# Side-chain replacements in a minibinder against an actinomycete ester cyclase

The starting design was a helical minibinder of 78 residues, which lay against an ester cyclase from Actinomycetes mainly through its second helix. All structures and binding outcomes below were computed, not measured.

Target sequence: MDTKTVVRQFWAGYESGDLDATWARWVSPALRIHPSSGYEFTRETWLAAEKQLLEAFDDVSVTILDQVAEADRVATRWAVTATQKAPFFGVPSAGRTATLTGTTVDRIAGDQIVEHWAEVGVPQFLQQLTA

Starting binder: MSRAEELFEMALEIIRKYLPTGYIPDSAYEDLYFIFGELYILEKESEPELAKELSERIQRLLKRVLERAERERRRARQ

Predicted complex (target, then binder):
Amino acid sequence: MDTKTVVRQFWAGYESGDLDATWARWVSPALRIHPSSGYEFTRETWLAAEKQLLEAFDDVSVTILDQVAEADRVATRWAVTATQKAPFFGVPSAGRTATLTGTTVDRIAGDQIVEHWAEVGVPQFLQQLTA
Amino acid sequence: MSRAEELFEMALEIIRKYLPTGYIPDSAYEDLYFIFGELYILEKESEPELAKELSERIQRLLKRVLERAERERRRARQ
């Protein structure tokens, strides 16, 4: 399976809302995550953080804006639109709908994500939630 | 000394650095995102009350950063 398709299938799993099944299918047990500040967190930590996001928001919709791939790596530009229902990064819920944008790089092996990097536009998202 | 307390101290270090500026850079938000994820695991498993409390305290501290940012926007509006 080509690398872009693996990542698209991973994101499509968010439409189902079954993140446990999505991680089982598309995310390697040996996953390494590289937050931009240099911490390495586990596959389980990433899954937990994503579950927390889904608990704070309703109507989560993911759009893949662009993808570029070379060898075993794929860069994905994405947008997530969601409606807030619980506190998020210090912003109490006012029920607003906002769009989070980001770019991820994923390394693929055995049709699974084995390494993950992300840059995420959180400040702009929070501004929308407080507007 | 507990894991929840260690994660809270990590979050405090990030917030204290940026609270005076009213601005948290993208990389720091990513670290906080994963810290919240670790606390979520602890809340479901080994430290349910403490992890929940400390996660909520981090939320309140981040609110103070947002309030600082709003003061800066008011001053810069002219």

On the binder's second helix, Tyr29, Leu32, Tyr33 and Phe36 gathered around target Phe89, while Phe34 and Tyr40 met the target helix spanning residues 44 to 55. The third helix lay along the target's Phe89–Val91 loop, and the first reached target Tyr39.

Each step was compared with the reference, the best design up to that point. Residues belong to the binder unless marked as the target's.

## Step 1: Tyr10, Gln63, Tyr66

With tyrosine in place of Met10 and Leu66, and glutamine in place of Lys63, the predicted association seemed to hold. Positions 10 and 63 kept their partners, while Tyr66 traded target Gly90 and Val91 for Thr130. The starting design remained the reference.

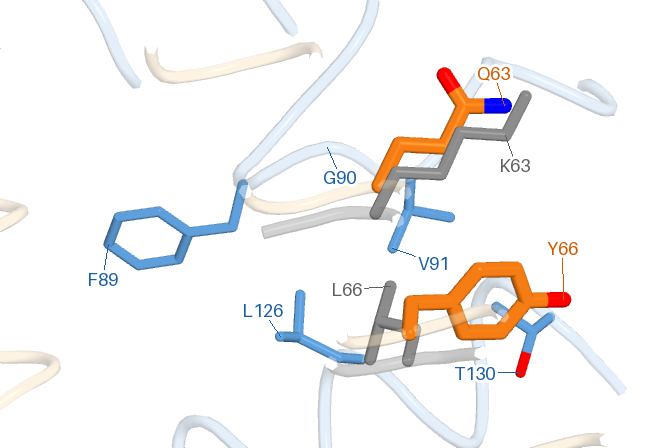
Tyr66 and Gln63 near target Gly90, Val91 and Thr130, with old side chains gray, new ones orange and target residues blue. Throughout, dashed lines are the polar contacts of just the one model drawn; the text counts only contacts that most of the models share.

## Step 2: Arg10, Tyr12

Predicted affinity improved with arginine in place of Met10 and tyrosine in place of Leu12. Arg10 still lay against target Tyr39 and added a hydrogen bond, which methionine could not donate. Tyr12 made no lasting contact, so arginine was the likelier contributor. Both replacements entered the reference.

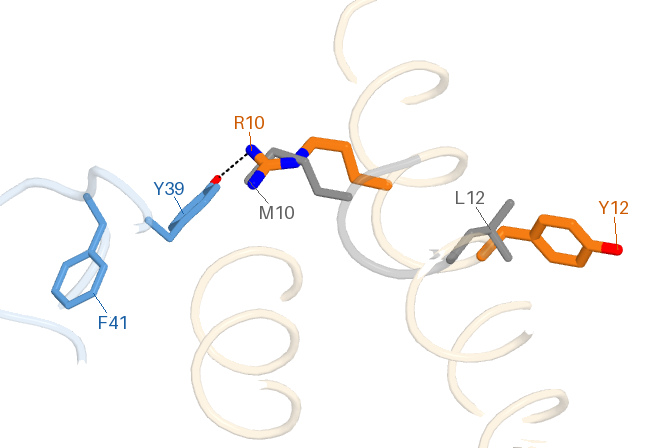
The Arg10 and Tyr12 replacements, with target Tyr39 and Phe41.

## Step 3: Asp10, Leu38

With aspartate in place of Arg10 and leucine in place of Glu38, the modelled grip loosened sharply. Both positions lost their hydrogen bonds to target Tyr39. The binder shifted, and Gln59 and Leu62 lost their contacts with the target's Phe89 loop.

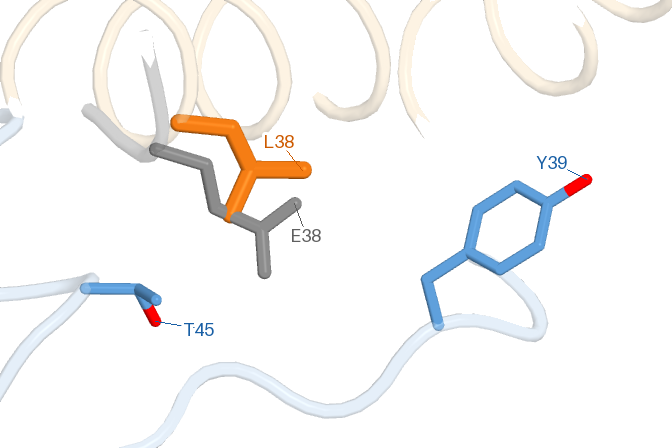
Leu38 in place of glutamate, with target Tyr39 and Thr45.

## Step 4: Trp34, Ile38

Once tryptophan stood in place of Phe34 and isoleucine in place of Glu38, the predicted interaction weakened greatly. Phe34 had nestled against target Phe41, Thr45 and Trp46. Trp34 lost the latter two, perhaps through excess bulk, and Ile38 could not hydrogen-bond to target Tyr39.

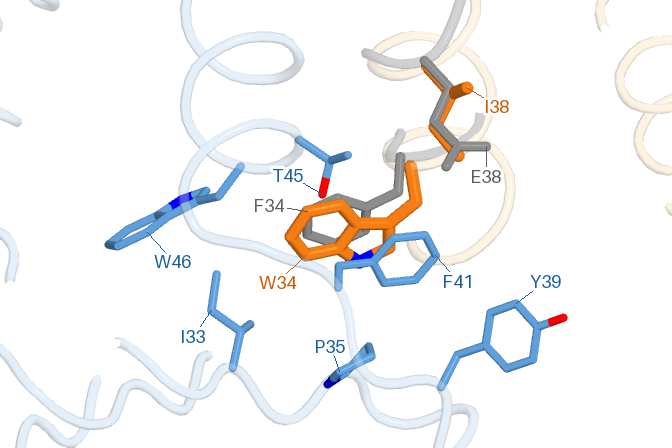
The Trp34 and Ile38 replacements, with target Phe41, Thr45 and Trp46.

## Step 5: Phe26, Leu34, Met62

The variant with phenylalanine in place of Asp26, leucine in place of Phe34 and methionine in place of Leu62 preserved predicted binding. Leu34 retained all of the ring's partners, and Met62 stayed on target Phe89. Phe26 removed a like-charge pairing with target Glu119 and added packing, but the set brought no net gain and was not kept.

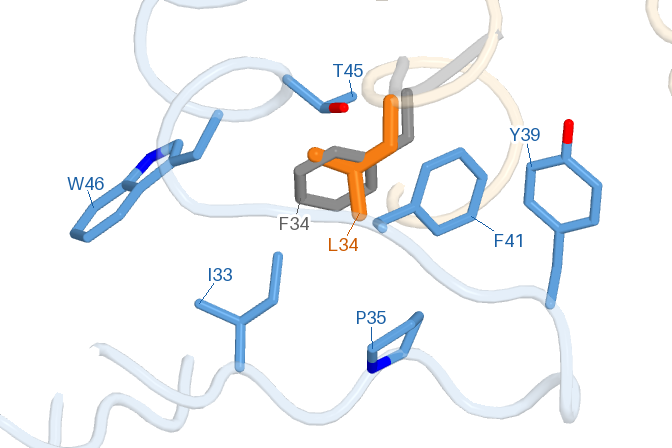
Leu34 in place of phenylalanine, with target Phe41, Thr45 and Trp46.

## Step 6: Ile34, Glu40, Ile66

With isoleucine in place of Phe34 and Leu66, and glutamate in place of Tyr40, the computed association seemed to deteriorate. Ile34, branched closer to the backbone than leucine, missed target Thr45 and Trp46. Glu40 put a negative charge beside target Glu55, where tyrosine had made a hydrogen bond.

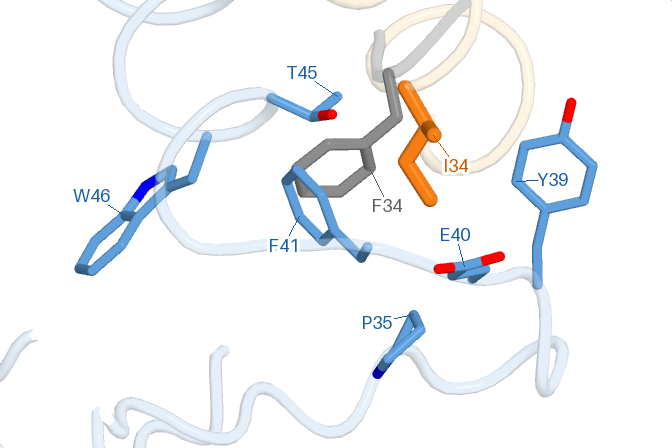
Ile34 in place of phenylalanine, with target Pro35, Tyr39 and Phe41.

## Step 7: Glu26, Tyr34, Arg37

Predicted affinity was severely compromised by glutamate in place of Asp26, tyrosine in place of Phe34 and arginine in place of Gly37. The binder could not be placed reliably, leaving no contacts to interpret. Gly37 had faced the target helix around Ala48 and Ala49, where arginine may have lacked room.

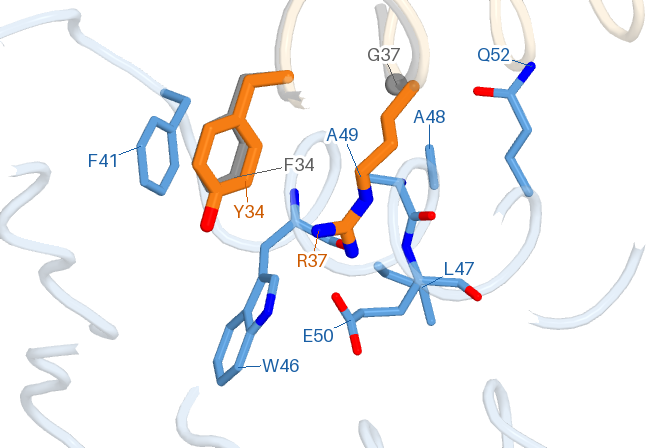
Tyr34 and Arg37 laid onto the earlier pose, with target Trp46, Ala48 and Ala49.

## Step 8: Glu27, Asp28, Glu59, Arg66

The modelled grip loosened with glutamate in place of Ser27 and Gln59, aspartate in place of Ala28 and arginine in place of Leu66. Glu59 kept its hydrogen bonds to the target backbone but left target Pro87. Positions 27 and 66 also lost packing, on target Ser37 and Gly90 respectively.

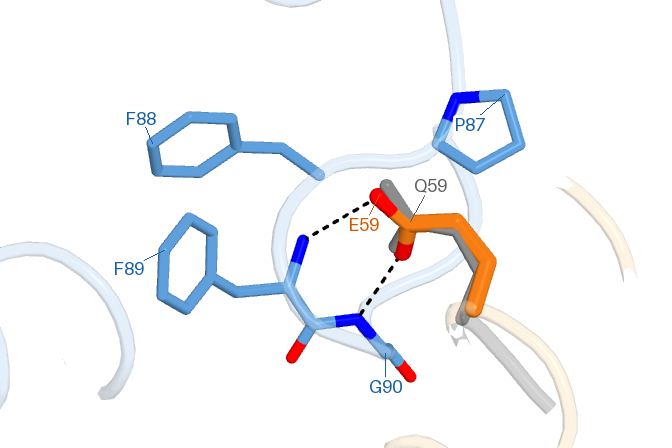
Glu59 in place of glutamine, with target Pro87, Phe89 and Gly90.

## Step 9: Met30, Leu36, Leu63

Once methionine stood in place of Glu30, and leucine in place of Phe36 and Lys63, the predicted interaction persisted essentially unaltered. Met30 exchanged hydrogen bonds to target Ser36 for nonpolar contact with target Val120. Leu36 stayed on target Phe89, and Leu63 extended to target Val91 and Pro92. The reference did not change.

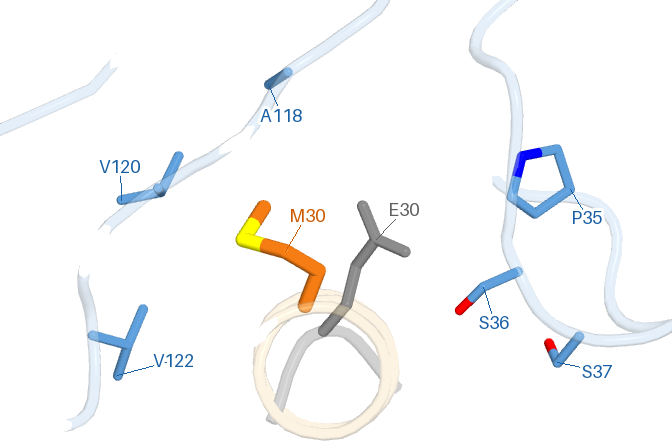
Met30 in place of glutamate, with target Ser36 and Val120.

## Step 10: Glu59, Glu66

The variant with glutamate in place of both Gln59 and Leu66 showed diminished predicted binding. Glu59 again left target Pro87, and Glu66 abandoned target Gly90 and Val91 for Thr130. Together with step 8, this suggested that the largely nonpolar loop suited uncharged partners at these positions.

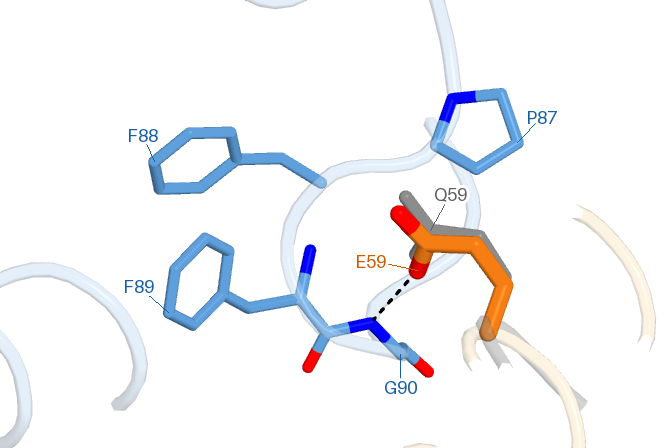
Glu59 in place of glutamine, beside the target loop from Pro87 to Gly90.

## Step 11: Tyr36, Tyr55

With tyrosine in place of Phe36 and Ser55, the modelled association seemed to hold. Tyr36 kept target Phe89, Tyr55 reached target Gln52, and Lys44 formed a salt bridge with target Glu55. The added contacts gave no clear advantage, and the reference stood.

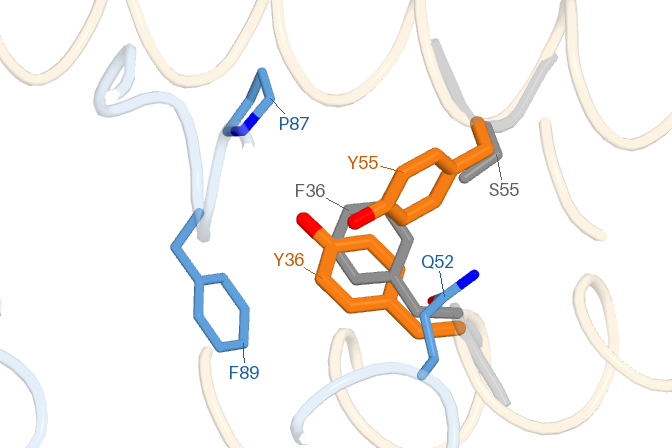
The Tyr36 and Tyr55 replacements, with target Gln52 and Phe89.

## Step 12: Gly29, Thr63

Predicted affinity fell steeply with glycine in place of Tyr29 and threonine in place of Lys63. Tyr29 had bridged target Phe89, Val122, Pro123 and Leu126, whereas glycine only grazed Val122. Thr63 hydrogen-bonded to the backbone of target Gly90, so the vacated hydrophobic patch was the likelier cause.

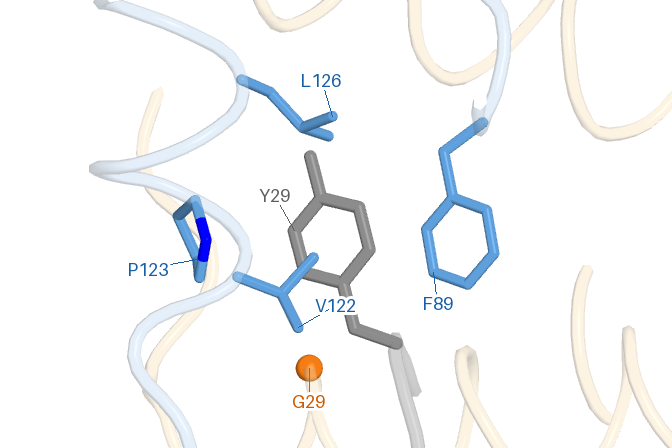
Gly29 in place of tyrosine, with target Phe89, Val122, Pro123 and Leu126.

## Step 13: His30, Leu31, Val34, Gln41

The computed grip loosened greatly with histidine in place of Glu30, leucine in place of Asp31, valine in place of Phe34 and glutamine in place of Ile41. Hydrogen bonds from positions 30 and 31 to target Ser36 and Ser37 disappeared. Val34, like isoleucine before it, fell short of target Thr45 and Trp46.

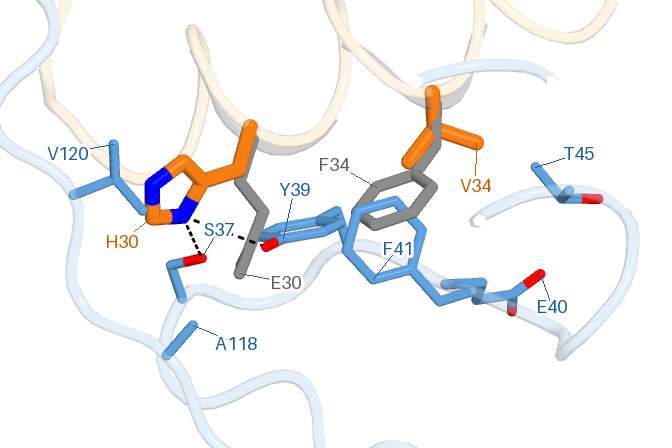
The Val34 and His30 replacements, with target Ser37, Tyr39 and Phe41.

## Step 14: Met3, Ile30

Once methionine stood in place of Arg3 and isoleucine in place of Glu30, the predicted interaction persisted at about the same level. Met3 made no lasting contact. Ile30 turned to target Val120, apparently offsetting the lost hydrogen bonds to target Ser36. Neither replacement was kept.

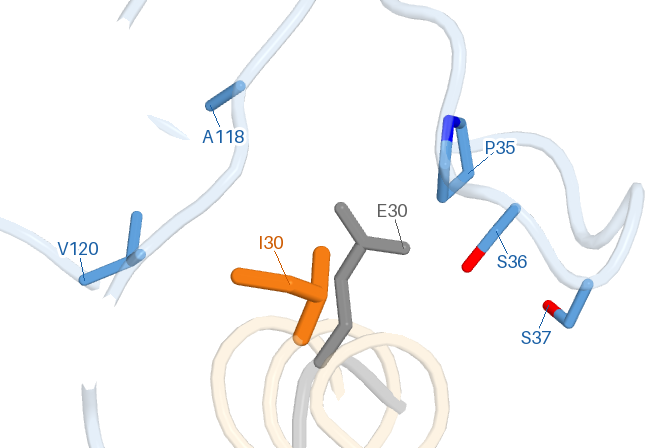
Ile30 in place of glutamate, with target Ser36 and Val120.

## Step 15: Gly10, Glu31, Ala37, Ser41

The variant with glycine in place of Arg10, glutamate in place of Asp31, alanine in place of Gly37 and serine in place of Ile41 showed greatly diminished predicted binding. Gly10 lost target Tyr39, Glu31 lost the hydrogen bond to target Ser37, and Ser41 scarcely reached target Ala48. Ala37 pressed against target Ala48 and Ala49, possibly displacing Tyr33, which lost target Glu50 and Leu53.

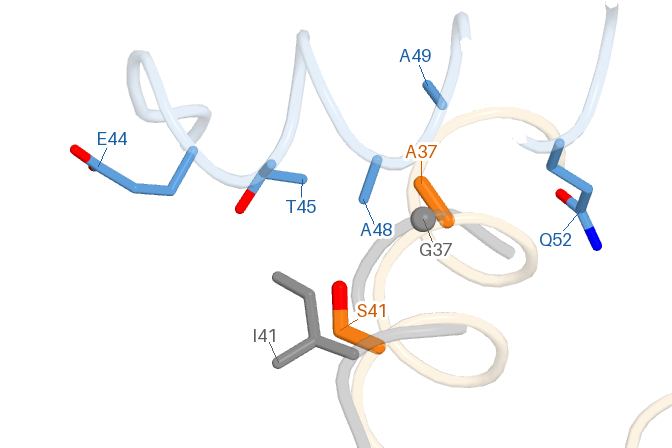
The Ala37 and Ser41 replacements, with target Ala48 and Ala49.

## Step 16: Lys38, Pro63

With lysine in place of Glu38 and proline in place of Lys63, the modelled association seemed to deteriorate sharply. Lys38 gained a salt bridge to target Glu40, but Phe36 and Leu66 came away from the target's Phe89 loop. Proline, which cannot donate a backbone hydrogen bond, may have distorted the third helix.

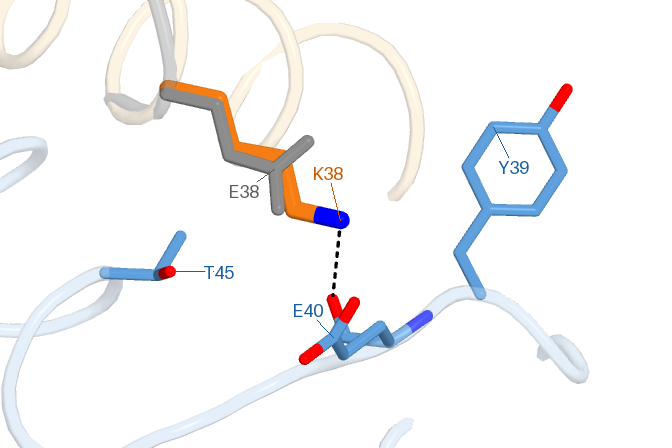
Lys38 in place of glutamate, with target Tyr39, Glu40 and Thr45.

## Step 17: Ser26, Met36, Trp66

Predicted affinity improved with serine in place of Asp26, methionine in place of Phe36 and tryptophan in place of Leu66. Ser26 removed the negative charge near target Glu119 and hydrogen-bonded to the backbone of target Val120. Met36 kept target Phe89, while the broad ring of Trp66 spanned target Val91, Pro92 and Thr130. All three entered the reference, with their individual contributions unresolved.

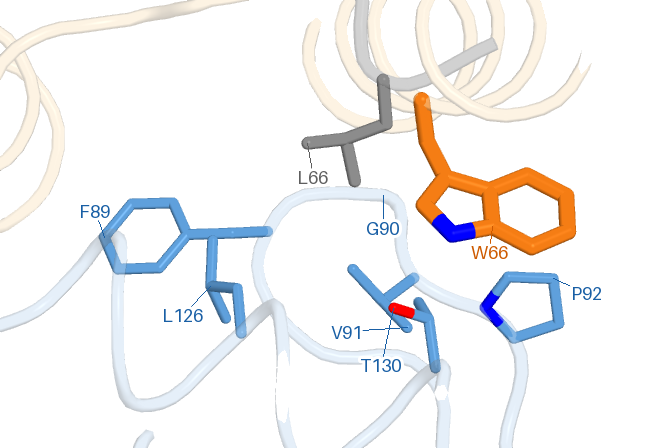
Trp66 in place of leucine, with target Val91, Pro92 and Thr130.

## Step 18: Asp28, Met30, Trp33, Asn38

The modelled grip tightened with aspartate in place of Ala28, methionine in place of Glu30, tryptophan in place of Tyr33 and asparagine in place of Glu38. Trp33 gave up the hydrogen bond to target Glu50 but added target Phe88 and Val122 to its nonpolar partners, plausibly filling the site better. Met30 met target Val120, Asn38 rested on target Thr45, and Asp28 made no lasting contact. All four were carried forward.

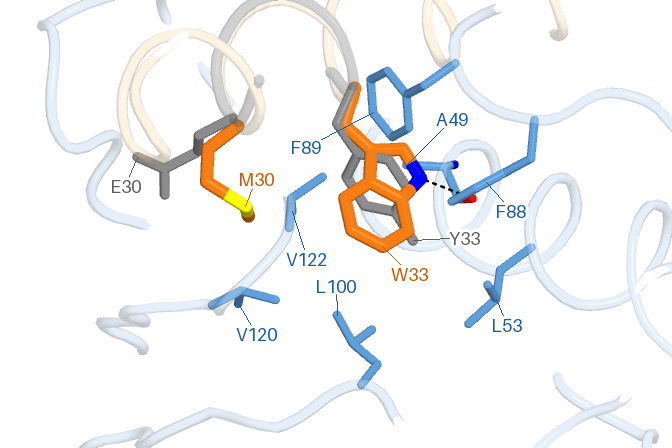
The Trp33 and Met30 replacements, with target Phe88, Phe89, Val120 and Val122.

## Step 19: Ile29, His40, His73

Once isoleucine stood in place of Tyr29, and histidine in place of Tyr40 and Arg73, the predicted interaction weakened greatly. The shorter side chains reached less of the target. Ile29 missed target Leu126, His40 retained only target Gln52, and His73 lost the hydrogen bond to target Thr130.

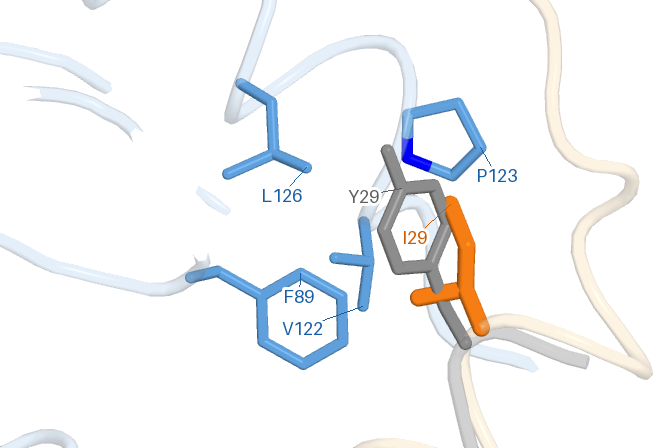
Ile29 in place of tyrosine, with target Phe89, Val122, Pro123 and Leu126.

## The final design

The best design was that of step 18, which also carried the replacements from steps 2 and 17. It was predicted to bind far better than the start, with a confidently modelled interface.

Final binder: MSRAEELFERAYEIIRKYLPTGYIPSSDYMDLWFIMGNLYILEKESEPELAKELSERIQRLLKRVWERAERERRRARQ

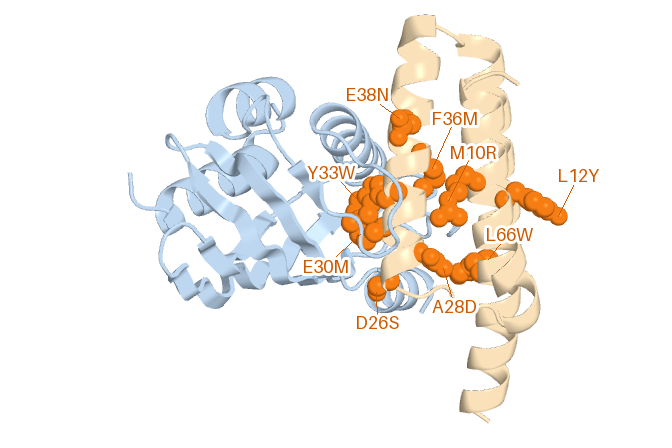
The final complex, with the target pale blue, the binder pale orange and side chains differing from the start as orange spheres.

## What the predictions favored

Because replacements came in groups, the preferences at single positions remained inferences. The predictions favored a hydrophobic core around target Phe89 and Val122, built from large aromatics at binder positions 29 and 33. Position 36 tolerated several bulky, uncharged side chains. Position 34 suited phenylalanine or leucine, which reached target Trp46, and position 40 suited tyrosine, which bonded to target Glu55.

Around this core, the better designs had serine at 26, methionine at 30 against target Val120, and tryptophan at 66 over target Val91 and Pro92. They also kept Ile41 on the target helix and Gln59 bonded to the target's loop backbone. Arg10 accompanied an early gain, although Arg3, Leu7 and Ile35 were the residues touching target Tyr39 in the final model.

The changes to avoid, each seen in variants predicted to bind less well, were a smaller side chain at 29, a β-branched or enlarged one at 34, anything larger than glycine at 37, glutamate at 40 or 59, a charge at 66, and proline within the third helix.